# Mutations in a minibinder directed at TusC

A phenylalanine ends the chain of the sulfurtransferase complex subunit TusC, placing an aromatic ring where the target's last strand meets a neighboring helix. A 74-residue minibinder was modelled across this site. All structures were predicted, and every effect on binding described here came from calculation rather than measurement.

Target sequence: MKKIAIVITSPPHGTAKGREALDAALSLSDLNEVSLFFIGDGIYHLLPNQQPDKILARDYIVTFGVLELYDIEQCYICENDMINLPEGNRVIPVITLDQNTFSLKLHQSDHILTF

Starting binder sequence: PSERIRRLAARMRRILQRLREEAEELGEPVSVTLYDKDGNELARLTMNPDIVYSDEDIDDFLDAFEDVLRDLQS

Modelled complex:
């Protein structure tokens, strides 16, 4: 089965790129194995209550919760980025990989779509 | 599979149109890029807020996106 990786590099606030990446992932999951890779400021999508306007941010973050319903369970972050996240609840389950394994997983995808 | 590819491309078109609107609203460029597994760029759409775009730029990206979808289905 061929795979497509969706890379999210932008923060959850100030832009809708993360929401559009989610829309793309859900759309592609019908026909393809989809995985998500959170890089840089993208890792902040994993945190609850990040915004002064937290109602909008919370609704957006809850929308990520539908990934499990579409059988998208391959959500990855690099352990080097984990030090930038506070300990606590994540809004979705994520798989933490060391840098080499993260890179290998990304390049095992047949195609990569970066937002 | 042709119908499903067409449907996915239509959804991607709407995504790209919304991102173009965001670039105009924020006054900042927005970019979406496709790569192969080796990291080679297959297509890039950069939506610069200072440029009036036609749908032709989106159509070109979608042609590349459809090729990716056909490869994923093979």
């Amino acid at each position: 089965m061929k795979k497509i990786a969706i890379v999210i590099t932008s923060p959850p606030h100030g832009t809708a790129k993360g929401r559009e990446a989610l829309d793309a992932a859900l759309s592609l999951s019908d026909l393809n194995e989809v995985s998500l890779f959170f890089i840089g400021d993208g890792i902040y999508h994993l945190l609850p209550n990040q915004q002064p306007d937290k109602i909008l941010a919370r609704d957006y973050i809850v929308t990520f919760g539908v990934l499990e319903l579409y059988d998208i369970e391959q959500c990855y972050i690099c352990e080097n980025d984990m030090i930038n996240l506070p300990e606590g609840n994540r809004v979705i389950p994520v798989i933490t990989l060391d840098q080499n394994t993260f890179s290998l997983k990304l390049h095992q995808s047949d195609h990569i779509l970066t937002f | 599979p042709s119908e499903r590819i067409r449907r996915l491309a239509a959804r991607m078109r709407r995504i790209l149109q919304r991102l173009r609107e965001e670039a105009e609203e924020l006054g900042e460029p927005v970019s979406v890029t496709l790569y192969d597994k080796d990291g080679n760029e297959l297509a890039r759409l950069t939506m610069n807020p200072d440029i009036v775009y036609s749908d032709e730029d989106i159509d070109d990206f979608l042609d590349a996106f459809e090729d990716v979808l056909r490869d994923l289905q093979s």

In the starting model, the binder's first helix lay along the target helix running from Ala16 to Leu31. Its first strand paired with the target's last strand, and binder Leu19 and Val32 met the terminal Phe115. The end of the binder's second helix rested near target Lys2 and His111. Each round was made from, and compared with, the best design up to that point, called the working design.

## Round 1: Ser31Glu

Ser31Glu was computed to be strongly favorable and was carried into the working design. From this position in the binder's first strand, serine and glutamate alike only grazed target Thr114 and Phe115. Elsewhere, binder Arg11 stopped packing against target Ser27. These contacts did not explain the gain.

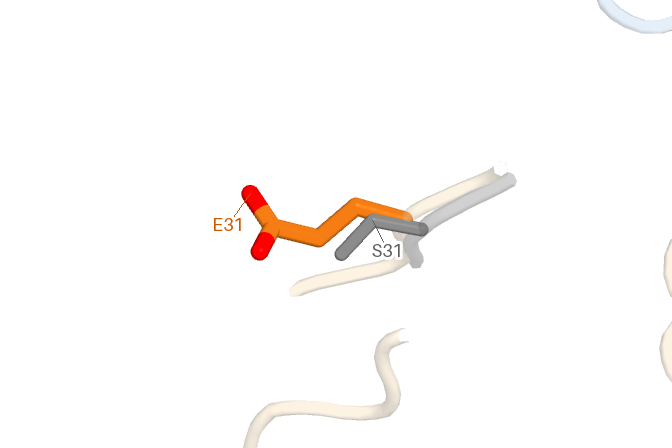
Close-up of Ser31Glu, with the old side chain in gray and the new one in orange; target residues, blue in the close-ups, are here too distant to be drawn. These views use one predicted model apiece and draw its polar contacts as dashes; some don't hold up in repeat predictions, and the text doesn't count them.

## Round 2: Ile15Arg/Val30Trp/Tyr35Leu

The combination Ile15Arg/Val30Trp/Tyr35Leu was computed to be strongly unfavorable and was discarded. The binder could no longer be placed reliably on the target. Its Ile15 had packed against target Glu20, Asp23 and Ala24, its Val30 against target Lys17, and its Tyr35 against target Ile112. The much larger arginine and tryptophan may have crowded the target helix, although the individual effects could not be separated.

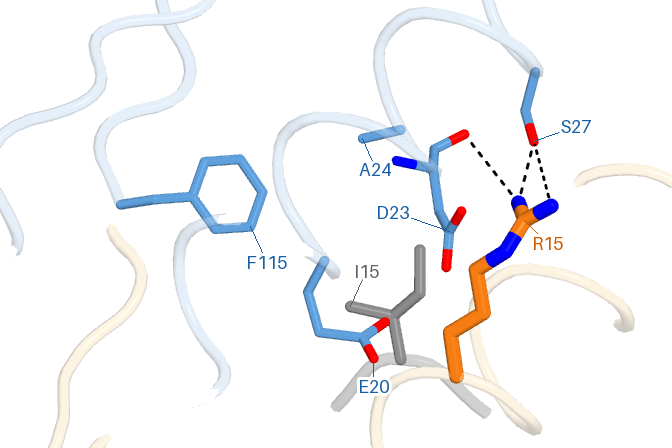
Close-up of Ile15Arg with target Glu20, Asp23, Ala24, Ser27 and Phe115.

## Round 3: Val30Pro

Val30Pro was computed to be highly unfavorable, and valine stayed. In the binder's first strand, Val30 had leaned on target Lys17, whereas the proline variant gave no dependable model of the complex. Proline restricts the backbone and lacks an amide hydrogen, so it may have distorted the strand leading into the pairing with TusC.

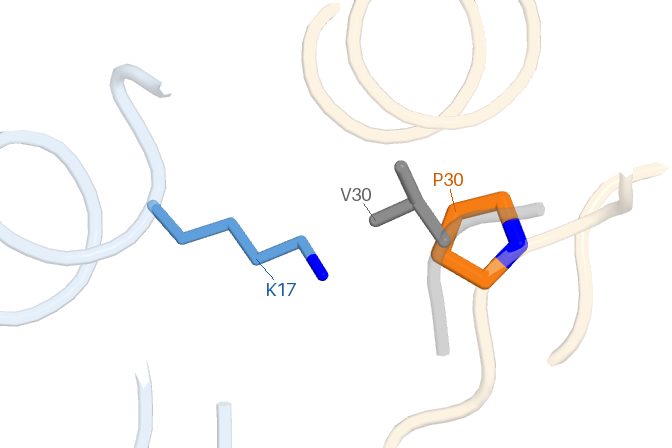
Val30Pro, laid onto the earlier design's pose, beside target Lys17.

## Round 4: Leu8Asn/Tyr35Ile/Leu72Ala

An unfavorable effect was computed for Leu8Asn/Tyr35Ile/Leu72Ala, which was not kept. In the binder's first helix, Leu8 had packed against target Ser27, Leu28 and Leu31; asparagine instead hydrogen-bonded to target Ser27 and Asp30. Binder Ile35 preserved the backbone hydrogen bond to target Ile112 without the tyrosine's packing.

In the binder's second helix, Leu72 had nestled among target Lys2, Ile4, Asn32 and His111. Of these, alanine reached only Lys2, while adding a backbone hydrogen bond to target Met1. Binder Asp71 also lost its bonds to target Lys2 and His111, though binder Arg11 regained packing against target Ser27. The new polar contacts plausibly failed to repay the loss of buried leucine surface, but no single mutation could be blamed.

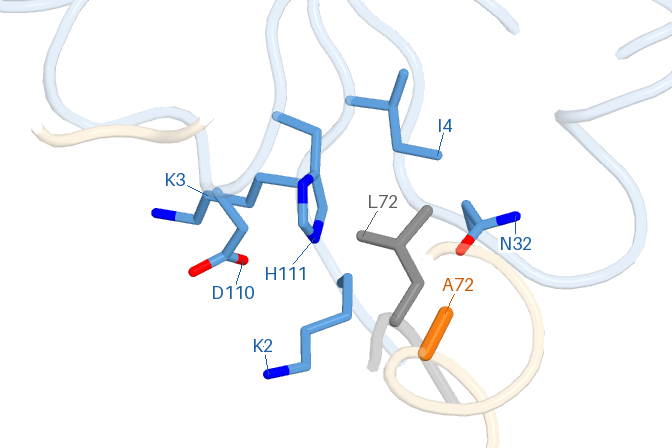
Leu72Ala among target Lys2, Lys3, Ile4, Asn32, Asp110 and His111.

## Round 5: Glu31Ser/Val32Asn/Gln73Val

Together, Glu31Ser/Val32Asn/Gln73Val were computed to be strongly unfavorable and were dropped. No trustworthy binding arrangement emerged. Glu31Ser undid the favorable mutation of round 1, and Val32Asn put a polar amide where the binder had met the ring of target Phe115. Gln73Val removed a side chain that had touched target Leu31 and hydrogen-bonded to target Asn32. Any of these could have contributed.

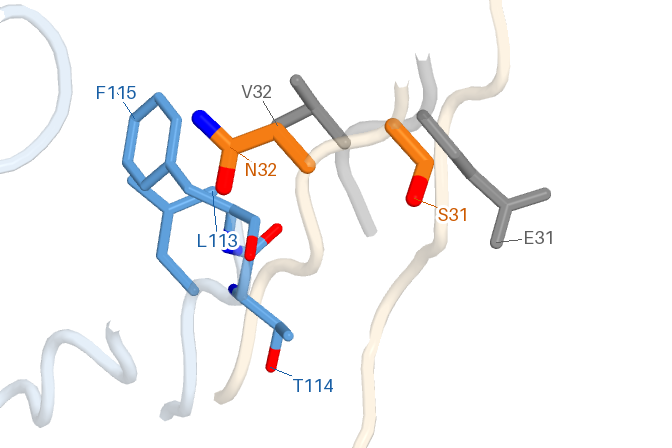
Val32Asn and Glu31Ser, laid onto the earlier design's pose, with target Leu113, Thr114 and Phe115.

## Round 6: Glu22Asp/Gly39Arg/Ser74Tyr

Glu22Asp/Gly39Arg/Ser74Tyr was computed to be very unfavorable, so the working design stood. The variant's position on TusC was uncertain. Binder Glu22 had hydrogen-bonded to target Thr15 and the backbone of Ala16. In the binder's loops, Gly39 had brushed target His107, and Ser74 had hydrogen-bonded to target Lys2. Either the shorter acid or the added bulk in the loops might have been responsible.

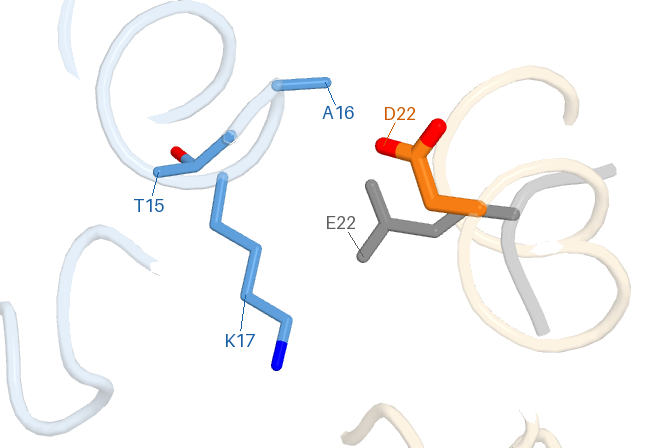
Glu22Asp with target Thr15, Ala16 and Lys17.

## Round 7: Leu8Arg/Glu31Leu/Leu42Met

For Leu8Arg/Glu31Leu/Leu42Met, the computed effect was strongly unfavorable, and none of the mutations was retained. The prediction did not settle on a complex. Arginine introduced a charge where binder Leu8 had covered target Leu28 and Leu31, probably a poor match for that nonpolar patch. However, the variant also gave up the favorable Glu31 and altered Leu42, a second-strand residue in slight contact with target His111, so the cause remained open.

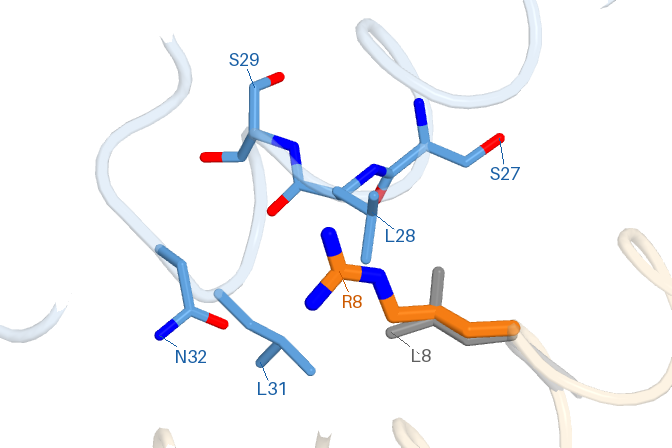
Leu8Arg, laid onto the earlier design's pose, near target Ser27, Leu28, Ser29, Leu31 and Asn32.

## Round 8: Arg4Tyr/Tyr35Val/Gln73Arg

Arg4Tyr/Tyr35Val/Gln73Arg was computed to be unfavorable and was set aside. Binder Tyr4 still packed against target Leu31 and added a hydrogen bond to target Asn32, but binder Arg73 lost the glutamine's hold on both residues. Binder Val35 kept only the backbone bond to target Ile112. Further contacts disappeared between binder Asp71, Leu72 and Ser74 and target His111, Asn32 and Lys2, respectively. This loosening of the binder's C-terminal end may have outweighed the new hydrogen bond.

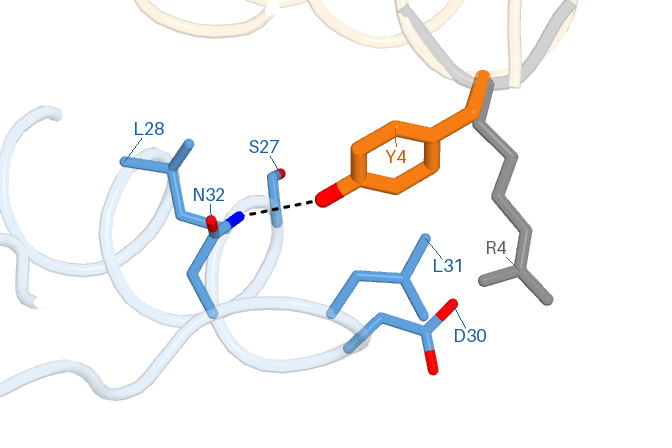
Arg4Tyr with target Ser27, Leu28, Asp30, Leu31 and Asn32.

## Round 9: Arg4Lys

Arg4Lys was computed to be essentially neutral, and the working design kept arginine. Near the start of the binder's first helix, lysine rested on target Leu31 as arginine had. Both have a long aliphatic stem and a positive tip, which probably made them interchangeable here.

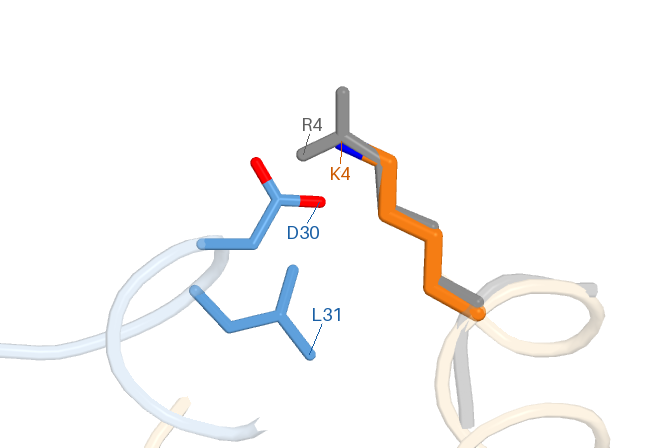
Arg4Lys beside target Asp30 and Leu31.

## Round 10: Arg11Ala

The mutation Arg11Ala was computed to be unfavorable and was not adopted. From the binder's first helix, Arg11 had hydrogen-bonded to target Ser27, which alanine scarcely reached. The result suggested that a long hydrogen-bond donor was useful opposite this serine.

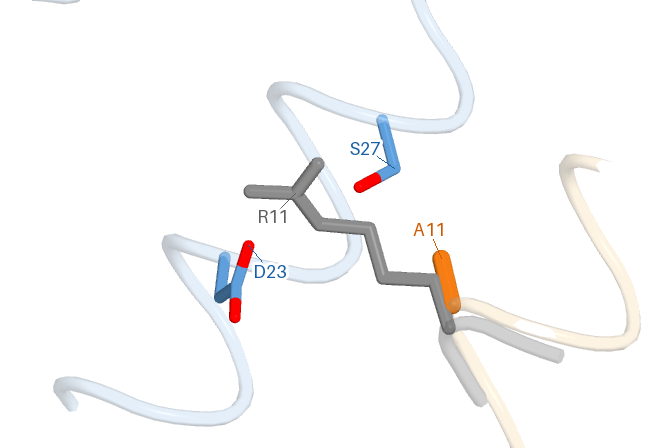
Arg11Ala with target Asp23 and Ser27.

## Round 11: Arg18His

A strongly unfavorable effect was computed for Arg18His, and it was rejected. Binder Arg18, also in the first helix, had formed salt bridges with target Glu20 and Asp23 and packed against Glu20. With histidine, the complex could not be modelled with confidence. Being shorter and mostly uncharged at neutral pH, histidine was probably unable to engage this acidic patch.

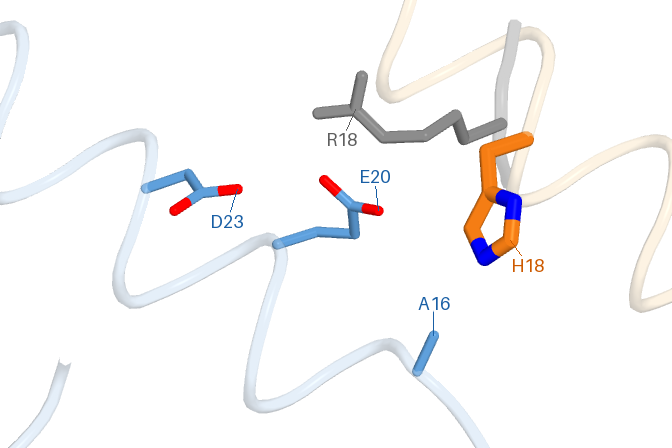
Arg18His with target Ala16, Glu20 and Asp23.

## Round 12: Pro29Gln

Pro29Gln was computed to make little difference and was not carried forward. Neither residue at this binder loop position made lasting contact with TusC. The loop apparently tolerated losing the rigidity of proline.

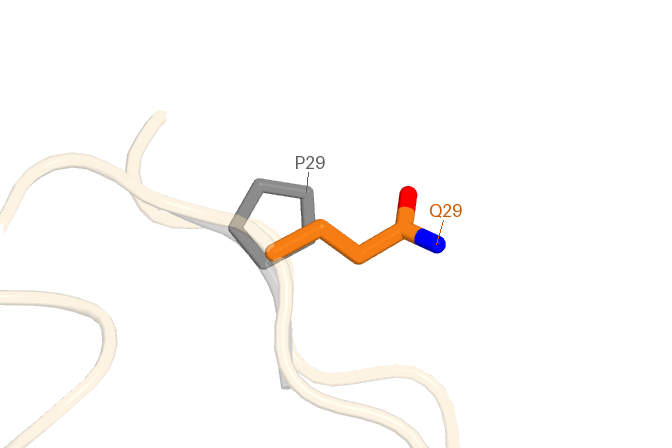
Pro29Gln, with no target residue near enough to be drawn.

## Round 13: Val32Leu

Val32Leu was computed to be strongly unfavorable, leaving the working design unchanged. Binder Val32 had packed against target Phe115, and the leucine variant lacked a reliable bound model. Leucine is also hydrophobic, but it is longer and lacks the β-branching that suits strands. Size and shape therefore seemed to matter beside the aromatic ring.

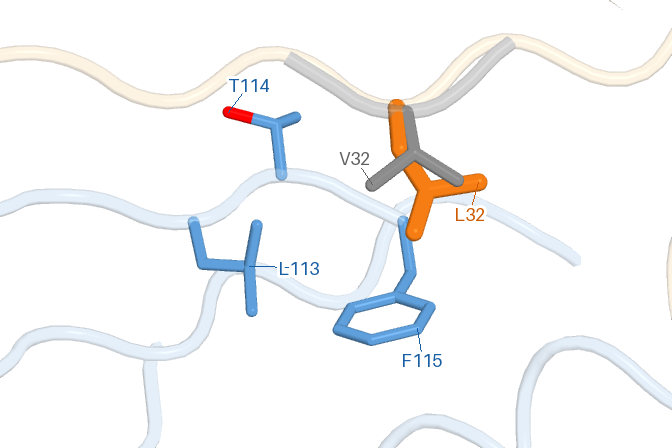
Val32Leu with target Leu113, Thr114 and Phe115.

## Round 14: Glu22Asp

On its own, Glu22Asp was computed to be highly unfavorable, and glutamate was retained. The binder's placement again became uncertain. Its Glu22 had packed against and hydrogen-bonded to target Thr15 and Ala16 at the start of the target helix, where exposed backbone amides generally welcome a carboxylate. Aspartate has the same charge but is one methylene shorter, so reach was the likely problem. This mutation alone could have accounted for round 6, whose other mutations remained untested singly.

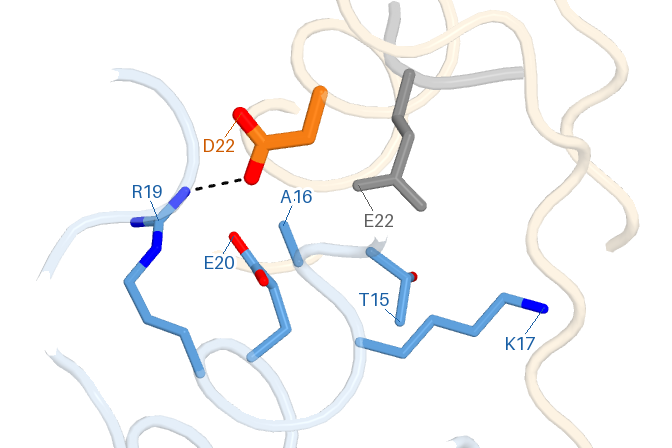
Glu22Asp with target Thr15, Ala16, Lys17, Arg19 and Glu20.

## Round 15: Ile15Lys

Ile15Lys was computed to be very unfavorable and was discarded. No convincing complex was obtained. Binder Ile15 had fitted against target Ala24, Glu20 and Asp23. Despite those nearby acids, both lysine here and arginine in the combination of round 2 fared poorly, suggesting that the position needed compact nonpolar packing more than a complementary charge.

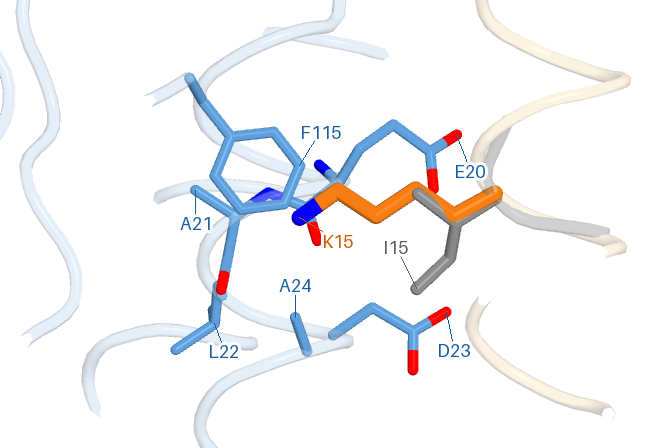
Ile15Lys, laid onto the earlier design's pose, with target residues including Glu20, Asp23, Ala24 and Phe115.

## Round 16: Arg4Lys/Tyr35His/Asp57Pro

The combination Arg4Lys/Tyr35His/Asp57Pro was computed to be favorable and entered the working design. Binder Lys4 maintained the contact with target Leu31. Binder His35 kept the backbone hydrogen bond to target Ile112 but lost the tyrosine's packing, as had happened in rounds 4 and 8, so that packing appeared dispensable. Position 57, in the binder's second helix, had no persistent target contact before or after. The contacts offered no clear reason for the improvement. Because Arg4Lys alone had been neutral, the gain may have come from Tyr35His, Asp57Pro or the mutations acting together.

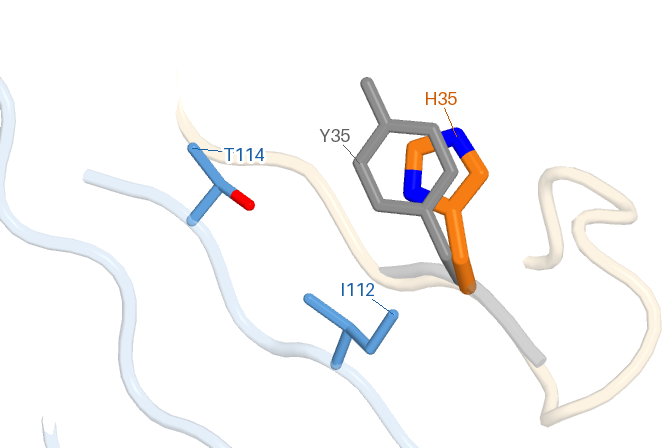
Tyr35His with target Ile112 and Thr114.

## The resulting design: Arg4Lys/Ser31Glu/Tyr35His/Asp57Pro

The best design overall combined the mutations of rounds 1 and 16. It was computed to be far more favorable than the starting binder, and its interface was predicted with confidence.

Final binder sequence: PSEKIRRLAARMRRILQRLREEAEELGEPVEVTLHDKDGNELARLTMNPDIVYSDEPIDDFLDAFEDVLRDLQS

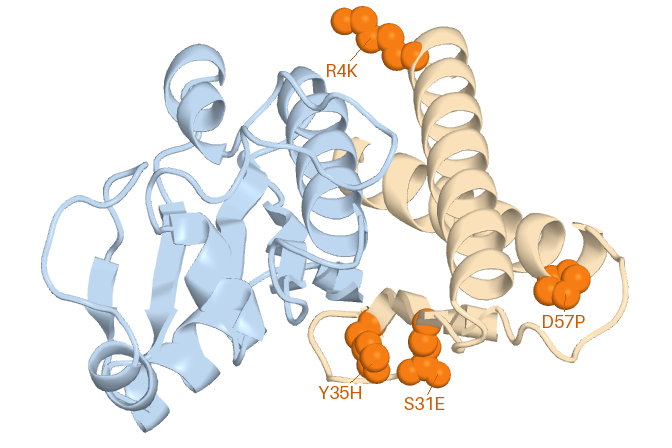
The whole final complex, with the target in pale blue, the binder in pale orange and the side chains that differ from the start as orange spheres.

## What the predictions favored against TusC

Along the target helix, the predictions favored nonpolar binder side chains at positions 8 and 15, facing target Leu31 and Ala24, together with long polar ones. Binder Arg11 reached target Ser27, binder Arg18 bridged target Glu20 and Asp23, and binder Glu22 met target Thr15 and Ala16. Binder position 4 accepted either arginine or lysine.

Along the target strand, they favored backbone pairing through binder positions 33, 35 and 37, with binder Val32 and Leu19 against target Phe115. Glutamate was preferred to serine at binder position 31 for reasons the contacts did not reveal, and position 35 did not require tyrosine. Binder Asp71 and Leu72 held the region around target Lys2 and His111, although evidence for their importance came only from combined mutations.

The predictions argued against shortening binder Arg11, Arg18 or Glu22, placing a positive charge at position 15, putting proline at position 30, or enlarging Val32. At the closely fitted positions 22 and 32, even one methylene more or less was computed to be strongly unfavorable.